Scientist: The target is a putative bacterial restriction endonuclease, paired with a 75-residue minibinder.

The target sequence is MCGLIQTKYEEKEKQAKKLDNETLAQRAKESQSEKTSVRNAVTTIYERNAYVSEYAKRRANGICQLCEREAPFKNKDGELYLETHHVEWLSKGGTDTLDNTVALCPNCHRKMHVLDLEEDKSKLKLVAAFL

The starting binder is DERLMEALEILLKILRRIKNIKILYKIGRRFASQNEELRRLWDRAMRRKISSDEDWREAFEEFLERALEEMRRQQ

The two are predicted to dock like this:
């Protein structure tokens, strides 16, 4: 939902945020559907290197490299769950290399995609380049 | 050396956002390995008797300040 041009969904979301809780709940109940709409899209898929991804996770050793807390849960194999993140996004010319890859908990990973704060990027660039 | 100076400036700015001292130590070792003057400053800082994590952070911050000062003088 990022972009310079508001989408139809984003405009509806802005209107929904203006509603009091009772009205919002009623509108949600009235408009909901048991069937979900489907749309087809063409998207660019960036190739990922599994060795880089796995090594970045091992380098982090179960600790999120942004918040420095232990990963919040384990995957089905019993390993602490972290997600890889490219500090400079692949879509912006970043590389799929160890010096541009970090391992984050899901909360921090989403935070980077939503906010991409410069101080957070600076920390992660140093961590990726110097560890 | 411009990249090294930029990295030092950034690290000094965000020092407190890195909670784990072991991370800072590893980064400092990497700086020291790239420049003989930085290695000397690093060795001097690390020889100090340090009784707490906060004392270590202060020594590390001083190392960063002196390293940046030295790199600027070499320009």
């Amino acid at each position: 939902m990022c972009g310079l041009i508001q989408t139809k969904y984003e405009e509806k979301e802005k209107q929904a945020k203006k509603l009091d809780n009772e009205t919002l709940a009623q509108r949600a109940k009235e408009s909901q559907s048991e069937k979900t709409s489907v749309r087809n899209a063409v998207t660019t898929i960036y190739e990922r290197n599994a060795y880089v991804s796995e090594y970045a996770k091992r380098r982090a050793n179960g600790i999120c490299q942004l918040c420095e807390r232990e990963a919040p849960f384990k995957n089905k194999d019993g390993e602490l769950y972290l997600e890889t993140h490219h500090v400079e996004w692949l879509s912006k010319g970043g590389t799929d290399t160890l010096d541009n890859t970090v391992a984050l908990c899901p909360n921090c990973h989403r935070k980077m995609h939503v906010l991409d704060l410069e101080e957070d990027k600076s920390k992660l660039k140093l961590v990726a380049a110097f560890l | 050396d411009e990249r090294l100076m930029e990295a030092l400036e950034i690290l000094l700015k965000i020092l407190r956002r890195i909670k784990n001292i072991k991370i800072l130590y590893k980064i400092g070792r990497r700086f020291a390995s790239q420049n003989e003057e930085l290695r000397r400053l690093w060795d001097r800082a690390m020889r100090r008797k340090i009784s707490s994590d906060e004392d270590w952070r202060e020594a590390f911050e001083e190392f960063l300040e002196r390293a940046l000062e030295e790199m600027r003088r070499q320009q």

Where does the binder sit?

Colleague: Along the target's last helix, which presents E119, S122, K123, L126, V127 and F130, and beside its loop residues C67, E68, R69 and L131. All structures and binding outcomes here are computed, and none has been measured.

Scientist: I need a binder at least as good as the starting design. Does the L11V mutant clear that bar?

Colleague: No, it is predicted to fall short. L11, in the binder's first helix, rests against target L126, and with valine no reliable bound arrangement emerges. The shorter, branched side chain may fill that space poorly.

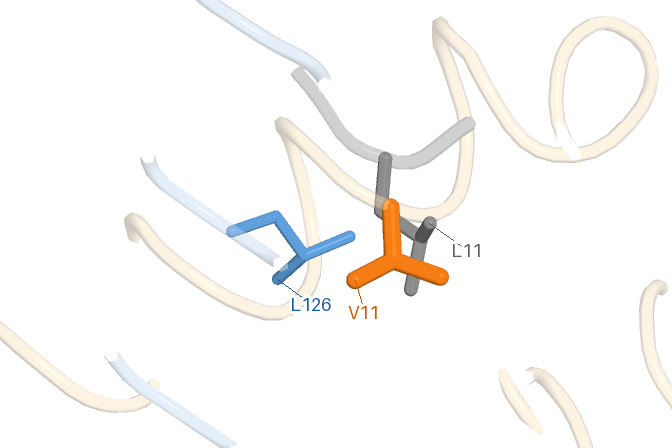
Binder replacement L11V beside target L126, with the old side chain gray, the new one orange and target residues blue. In every panel, a dashed line is a polar contact in that particular model; the text follows the consensus of the predictions, so the two can differ.

Scientist: Is I14E worth pursuing for binding?

Colleague: No, it is expected to bind worse. I14, also in the first helix, lies against target S122, K123 and L126, whereas the mutant cannot be placed with confidence. Burying a charge there is probably costly.

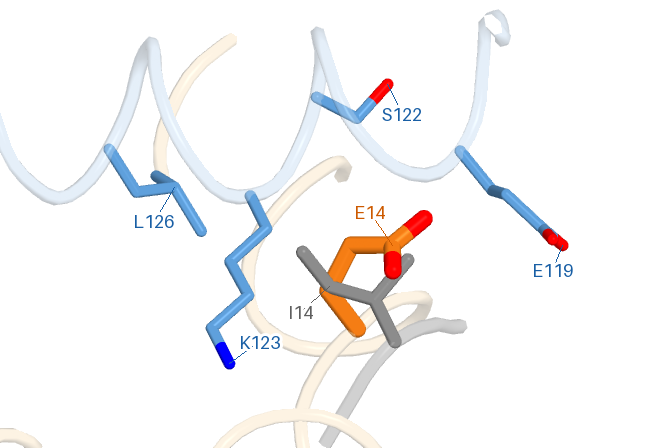
Binder replacement I14E with target E119, S122, K123 and L126.

Scientist: Does I18F bring about stronger binding?

Colleague: Yes, much stronger binding is predicted, making this the best design so far. Isoleucine in this binder loop touches only target K123, while phenylalanine also reaches L126 and V127. Binder I27 gains contact with target L131 too. The larger ring plausibly covers more hydrophobic surface.

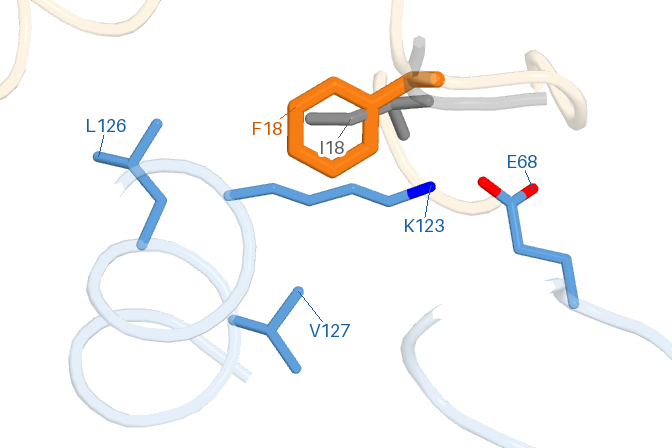
Binder replacement I18F with target E68, K123, L126 and V127.

Scientist: On top of that, rate L11I, R17T and F31M together as positive, negative or null for affinity.

Colleague: Strongly positive, by prediction, so all three carry forward. Binder residue 11 still touches target L126, and residue 31, in the second helix, still touches F130. T17, in the first helix, gives up arginine's salt bridge to target E119 but keeps contact with it and a backbone hydrogen bond to K123. Binder F18 loses target V127, and binder R30 loses its hydrogen bond to the F130 backbone. These contacts don't explain the gain, and this mutant alone cannot assign the credit.

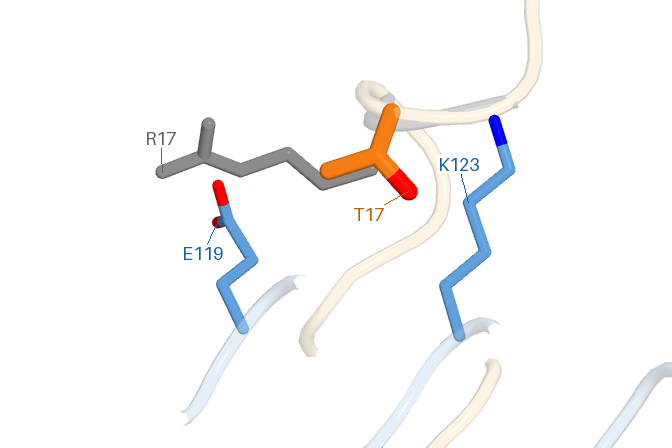
Binder replacement R17T with target E119 and K123.

Scientist: Can you tell me whether I27V damages the interface?

Colleague: Yes, predicted binding suffers badly. Valine in the second helix still touches target F130 and L131, but binder F18 loses target L126, and binder R3 comes against target W89, near the like charge of K92. Removing one methyl group may shift how the binder sits.

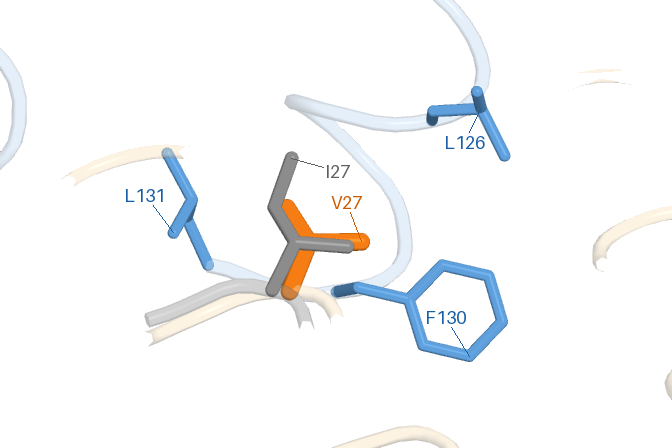
Binder replacement I27V with target L126, F130 and L131.

Scientist: For L4A, I10K and K19S together, which way does binding move?

Colleague: Sharply downward in the prediction. Beforehand, first-helix residues L4 and I10 touch target F130 and L126 respectively, while loop residue K19 contacts target E68, makes a backbone hydrogen bond to it and lies near positively charged R69. The mutant has no dependable placement. Lost hydrophobic contact could be responsible, but the replacements cannot be separated.

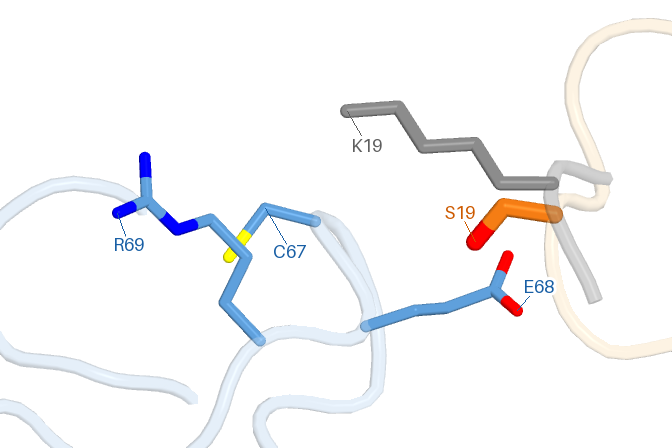
Binder replacement K19S with target C67, E68 and R69.

Scientist: Does a mutant with I10V, K26R and M31Q at least match the best design so far?

Colleague: No, it is predicted to fall far short. Binder I10, K26 and M31 meet target L126, L131 and F130 respectively, and after replacement the complex is too uncertain to read. A smaller residue at 10 or a polar one at 31 might weaken the packing, though K26R could also contribute.

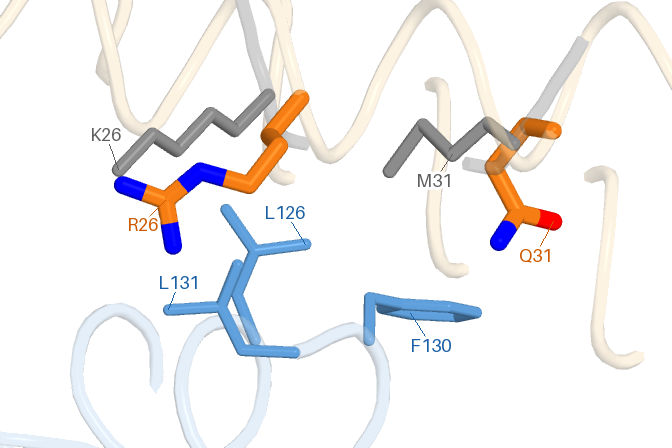
Binder replacements K26R and M31Q with target L126, F130 and L131.

Scientist: Is the combination of I11S, F18Y and I27V worth pursuing?

Colleague: No, its modelled binding is much worse. S11 only grazes target L126. Y18 keeps target K123 but trades L126 for E68 and V127, and V27 keeps F130 but trades L131 for L126. Binder I14 also loses target S122, K123 and L126, suggesting that the first helix loosens. Since I27V is unfavorable alone, this says little about tyrosine.

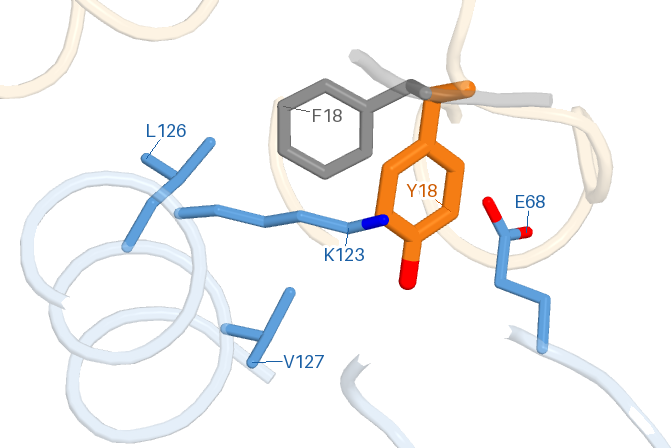
Binder replacement F18Y with target E68, K123, L126 and V127.

Scientist: Does I11L give stronger binding than the best design so far?

Colleague: Yes, stronger binding is predicted, and leucine is kept. Both isomers touch target L126, while binder F18 shifts from L126 to V127. Leucine's shape seems to fit better. That suggests the earlier gain comes from R17T, F31M or both.

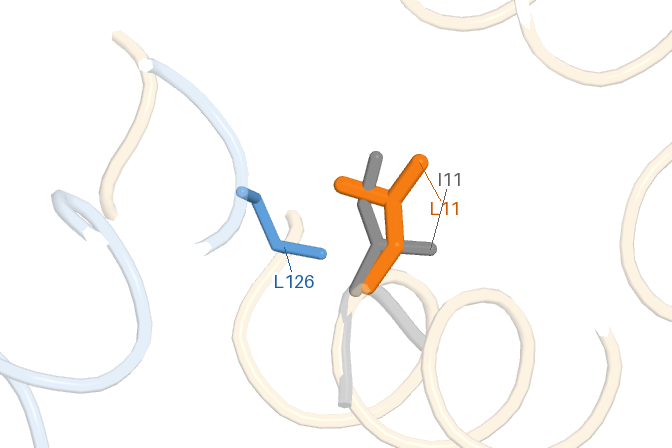
Binder replacement I11L with target L126.

Scientist: How do you rate F18I for affinity?

Colleague: Strongly negative, as computed. Isoleucine keeps target K123 but loses V127, and binder T17 loses its backbone hydrogen bond to K123. New contacts from binder R3, including a salt bridge to target D99, don't compensate. This reversal supports the value of the ring at 18.

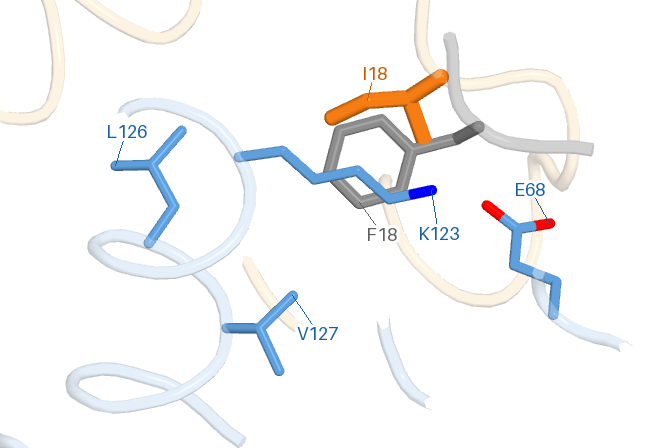
Binder replacement F18I with target E68, K123, L126 and V127.

Scientist: Does A7V harm the interface?

Colleague: Yes, binding is expected to suffer. A7, in the first helix, touches target F130, and valine adds L126. However, binder F18 loses target V127 and binder I27 loses L131, so the extra bulk may push other contacts apart.

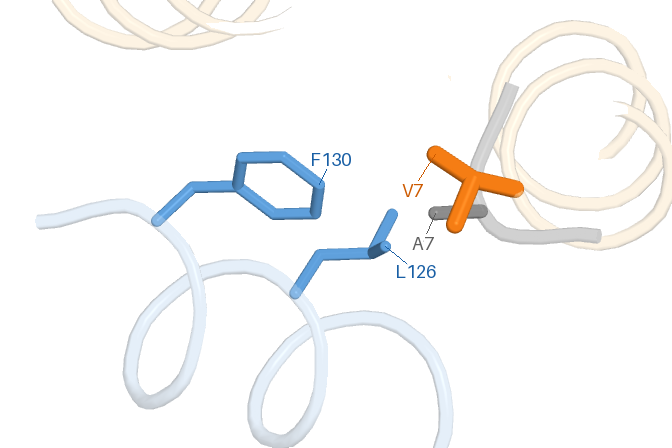
Binder replacement A7V with target L126 and F130.

Scientist: For I14N, T17R and A45I together, what is the direction of any change?

Colleague: Steeply downward for predicted binding. Binder I14 touches target E119, S122, K123 and L126, whereas asparagine only brushes the first two. R17 adds salt bridges to target E119 and D120, and position 45, in the third helix, has no consistent target contact either way. Lost packing at 14 is a plausible cause, though it isn't isolated.

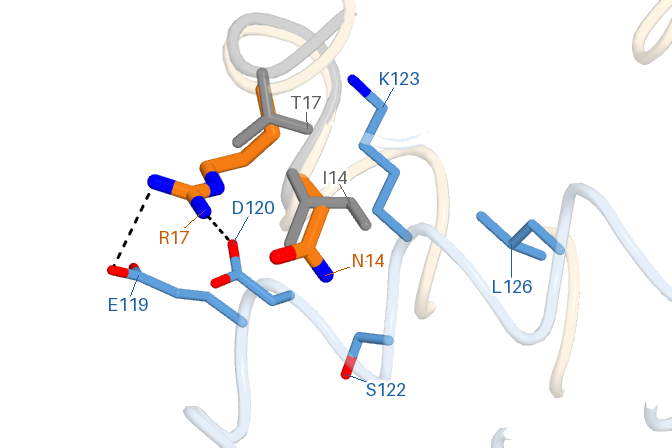
Binder replacements T17R and I14N with target E119, D120, S122, K123 and L126.

Scientist: Is R30K at least as good as the best design so far?

Colleague: Yes, it roughly matches it in predicted binding, and without a gain R30 stays. Both side chains lie against target F130 from the second helix, and both are long and positive, which may make them interchangeable.

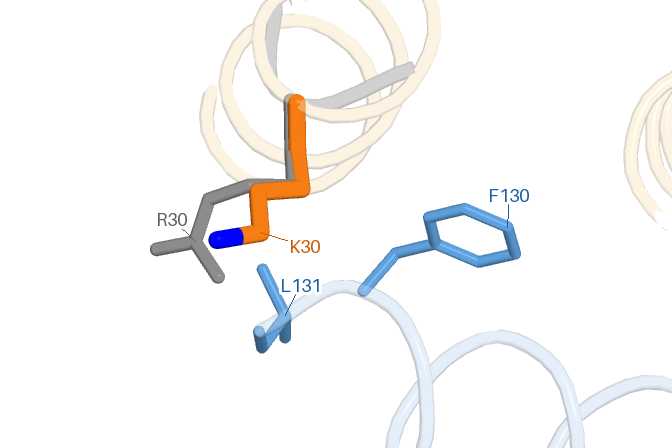
Binder replacement R30K with target F130 and L131.

Scientist: Is a mutant with A7G, T17R and R29A worth taking further?

Colleague: No, it is predicted to bind far worse. Where alanine rests on target F130, glycine only skims F130 and L126. R17 gains a salt bridge to target E119 but loses the hydrogen bond to K123. Second-helix position 29 has no steady contact before or after. Binder I14 loses target L126 and F18 loses V127, while the backbone hydrogen bond from binder K19 to target E68 gives way to one from I23. The binder seems to shift, perhaps partly because glycine destabilizes helices.

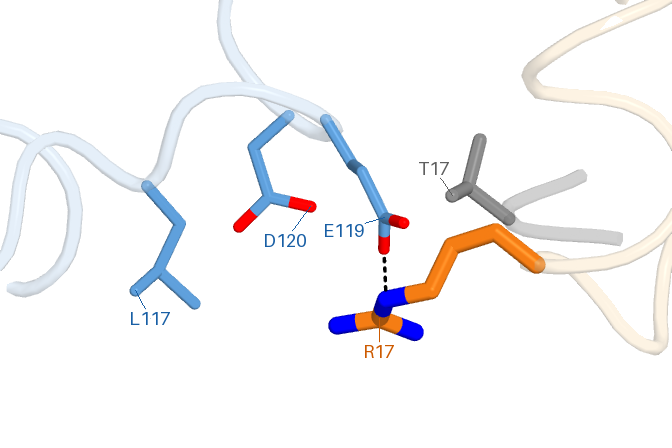
Binder replacement T17R with target L117, E119 and D120, the old binder overlaid on the new pose.

Scientist: Do I10L, I14N and T17R together strengthen binding?

Colleague: No, modelled binding weakens. L10 keeps target L126 and adds S122, and R17 adds a salt bridge to target D120 and a hydrogen bond to the E119 backbone. Yet N14 again makes only glancing contact with E119 and S122. The added polar contacts apparently cannot make up for isoleucine's packing, although the replacements are confounded.

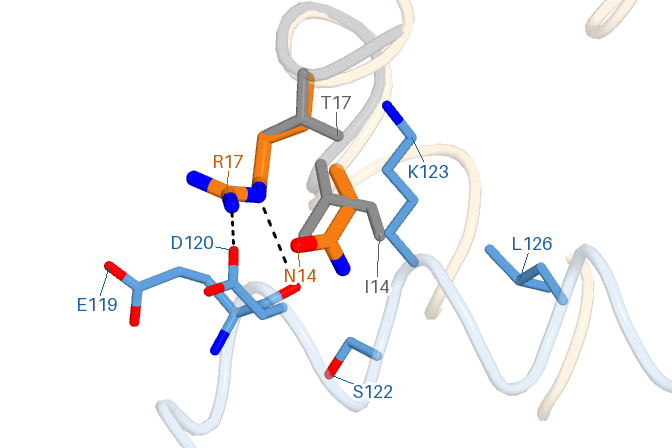
Binder replacements T17R and I14N beside target E119, D120, S122, K123 and L126.

Scientist: Is R30E positive, negative or null for affinity?

Colleague: Strongly negative, according to the prediction. Glutamate touches target F130 just as arginine does, so the contacts don't explain it. Since lysine is tolerated, charge may matter, possibly through repulsion from the target chain's terminal carboxylate at L131.

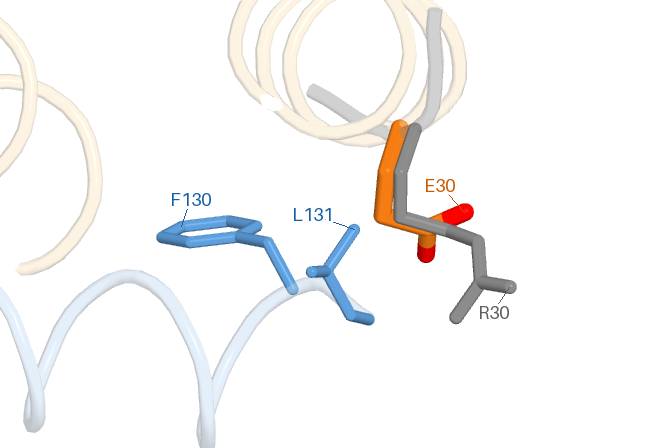
Binder replacement R30E with target F130 and L131.

Scientist: Can you tell me whether L11F damages the interface?

Colleague: Yes, predicted binding suffers. Phenylalanine keeps the contact with target L126, and binder I27 gains target V127, so no lost contact accounts for it. With valine and isoleucine also behind leucine, shape probably matters more here than size.

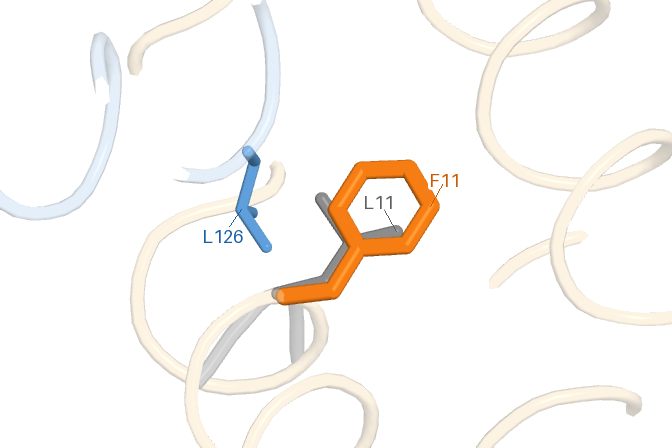
Binder replacement L11F with target L126.

Scientist: Which design comes out best overall?

Colleague: The one carrying R17T, I18F and F31M, with the original leucine back at 11. It has a confidently modelled interface and is predicted to bind far better than the start.

Its sequence is DERLMEALEILLKILRTFKNIKILYKIGRRMASQNEELRRLWDRAMRRKISSDEDWREAFEEFLERALEEMRRQQ

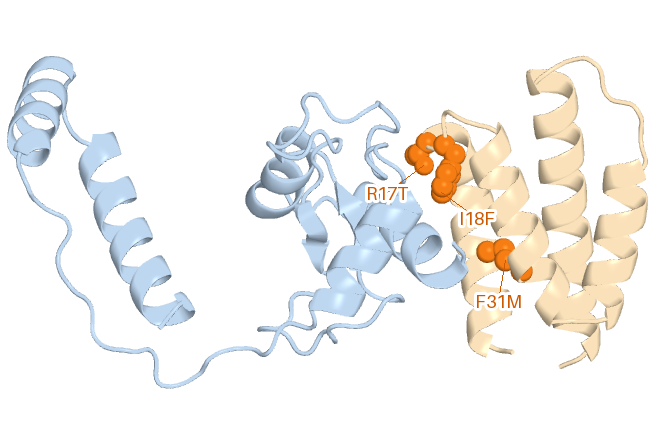
The whole final complex, with the target pale blue, the binder pale orange and side chains that differ from the start as orange spheres.

Scientist: So what does this target want from a binder?

Colleague: The predictions favor closely fitted hydrophobic cover over target L126, V127, F130 and L131. On the binder, that means a small alanine at 7, leucine at 11, isoleucine at 14 and 27, and phenylalanine at 18, the clearest single gain. They favor T17 and M31 as a pair, and a long, positive side chain at 30. The favored design also keeps I10 against target L126 and backbone hydrogen bonds from K19 and N20 to target E68, though their separate contributions are unknown.

The predictions disfavor negative charge at 14 or 30, extra bulk at 7 or 11, and smaller side chains at 11, 18 or 27. They also suggest avoiding polar residues in the hydrophobic patch, even when salt bridges are gained at its edge.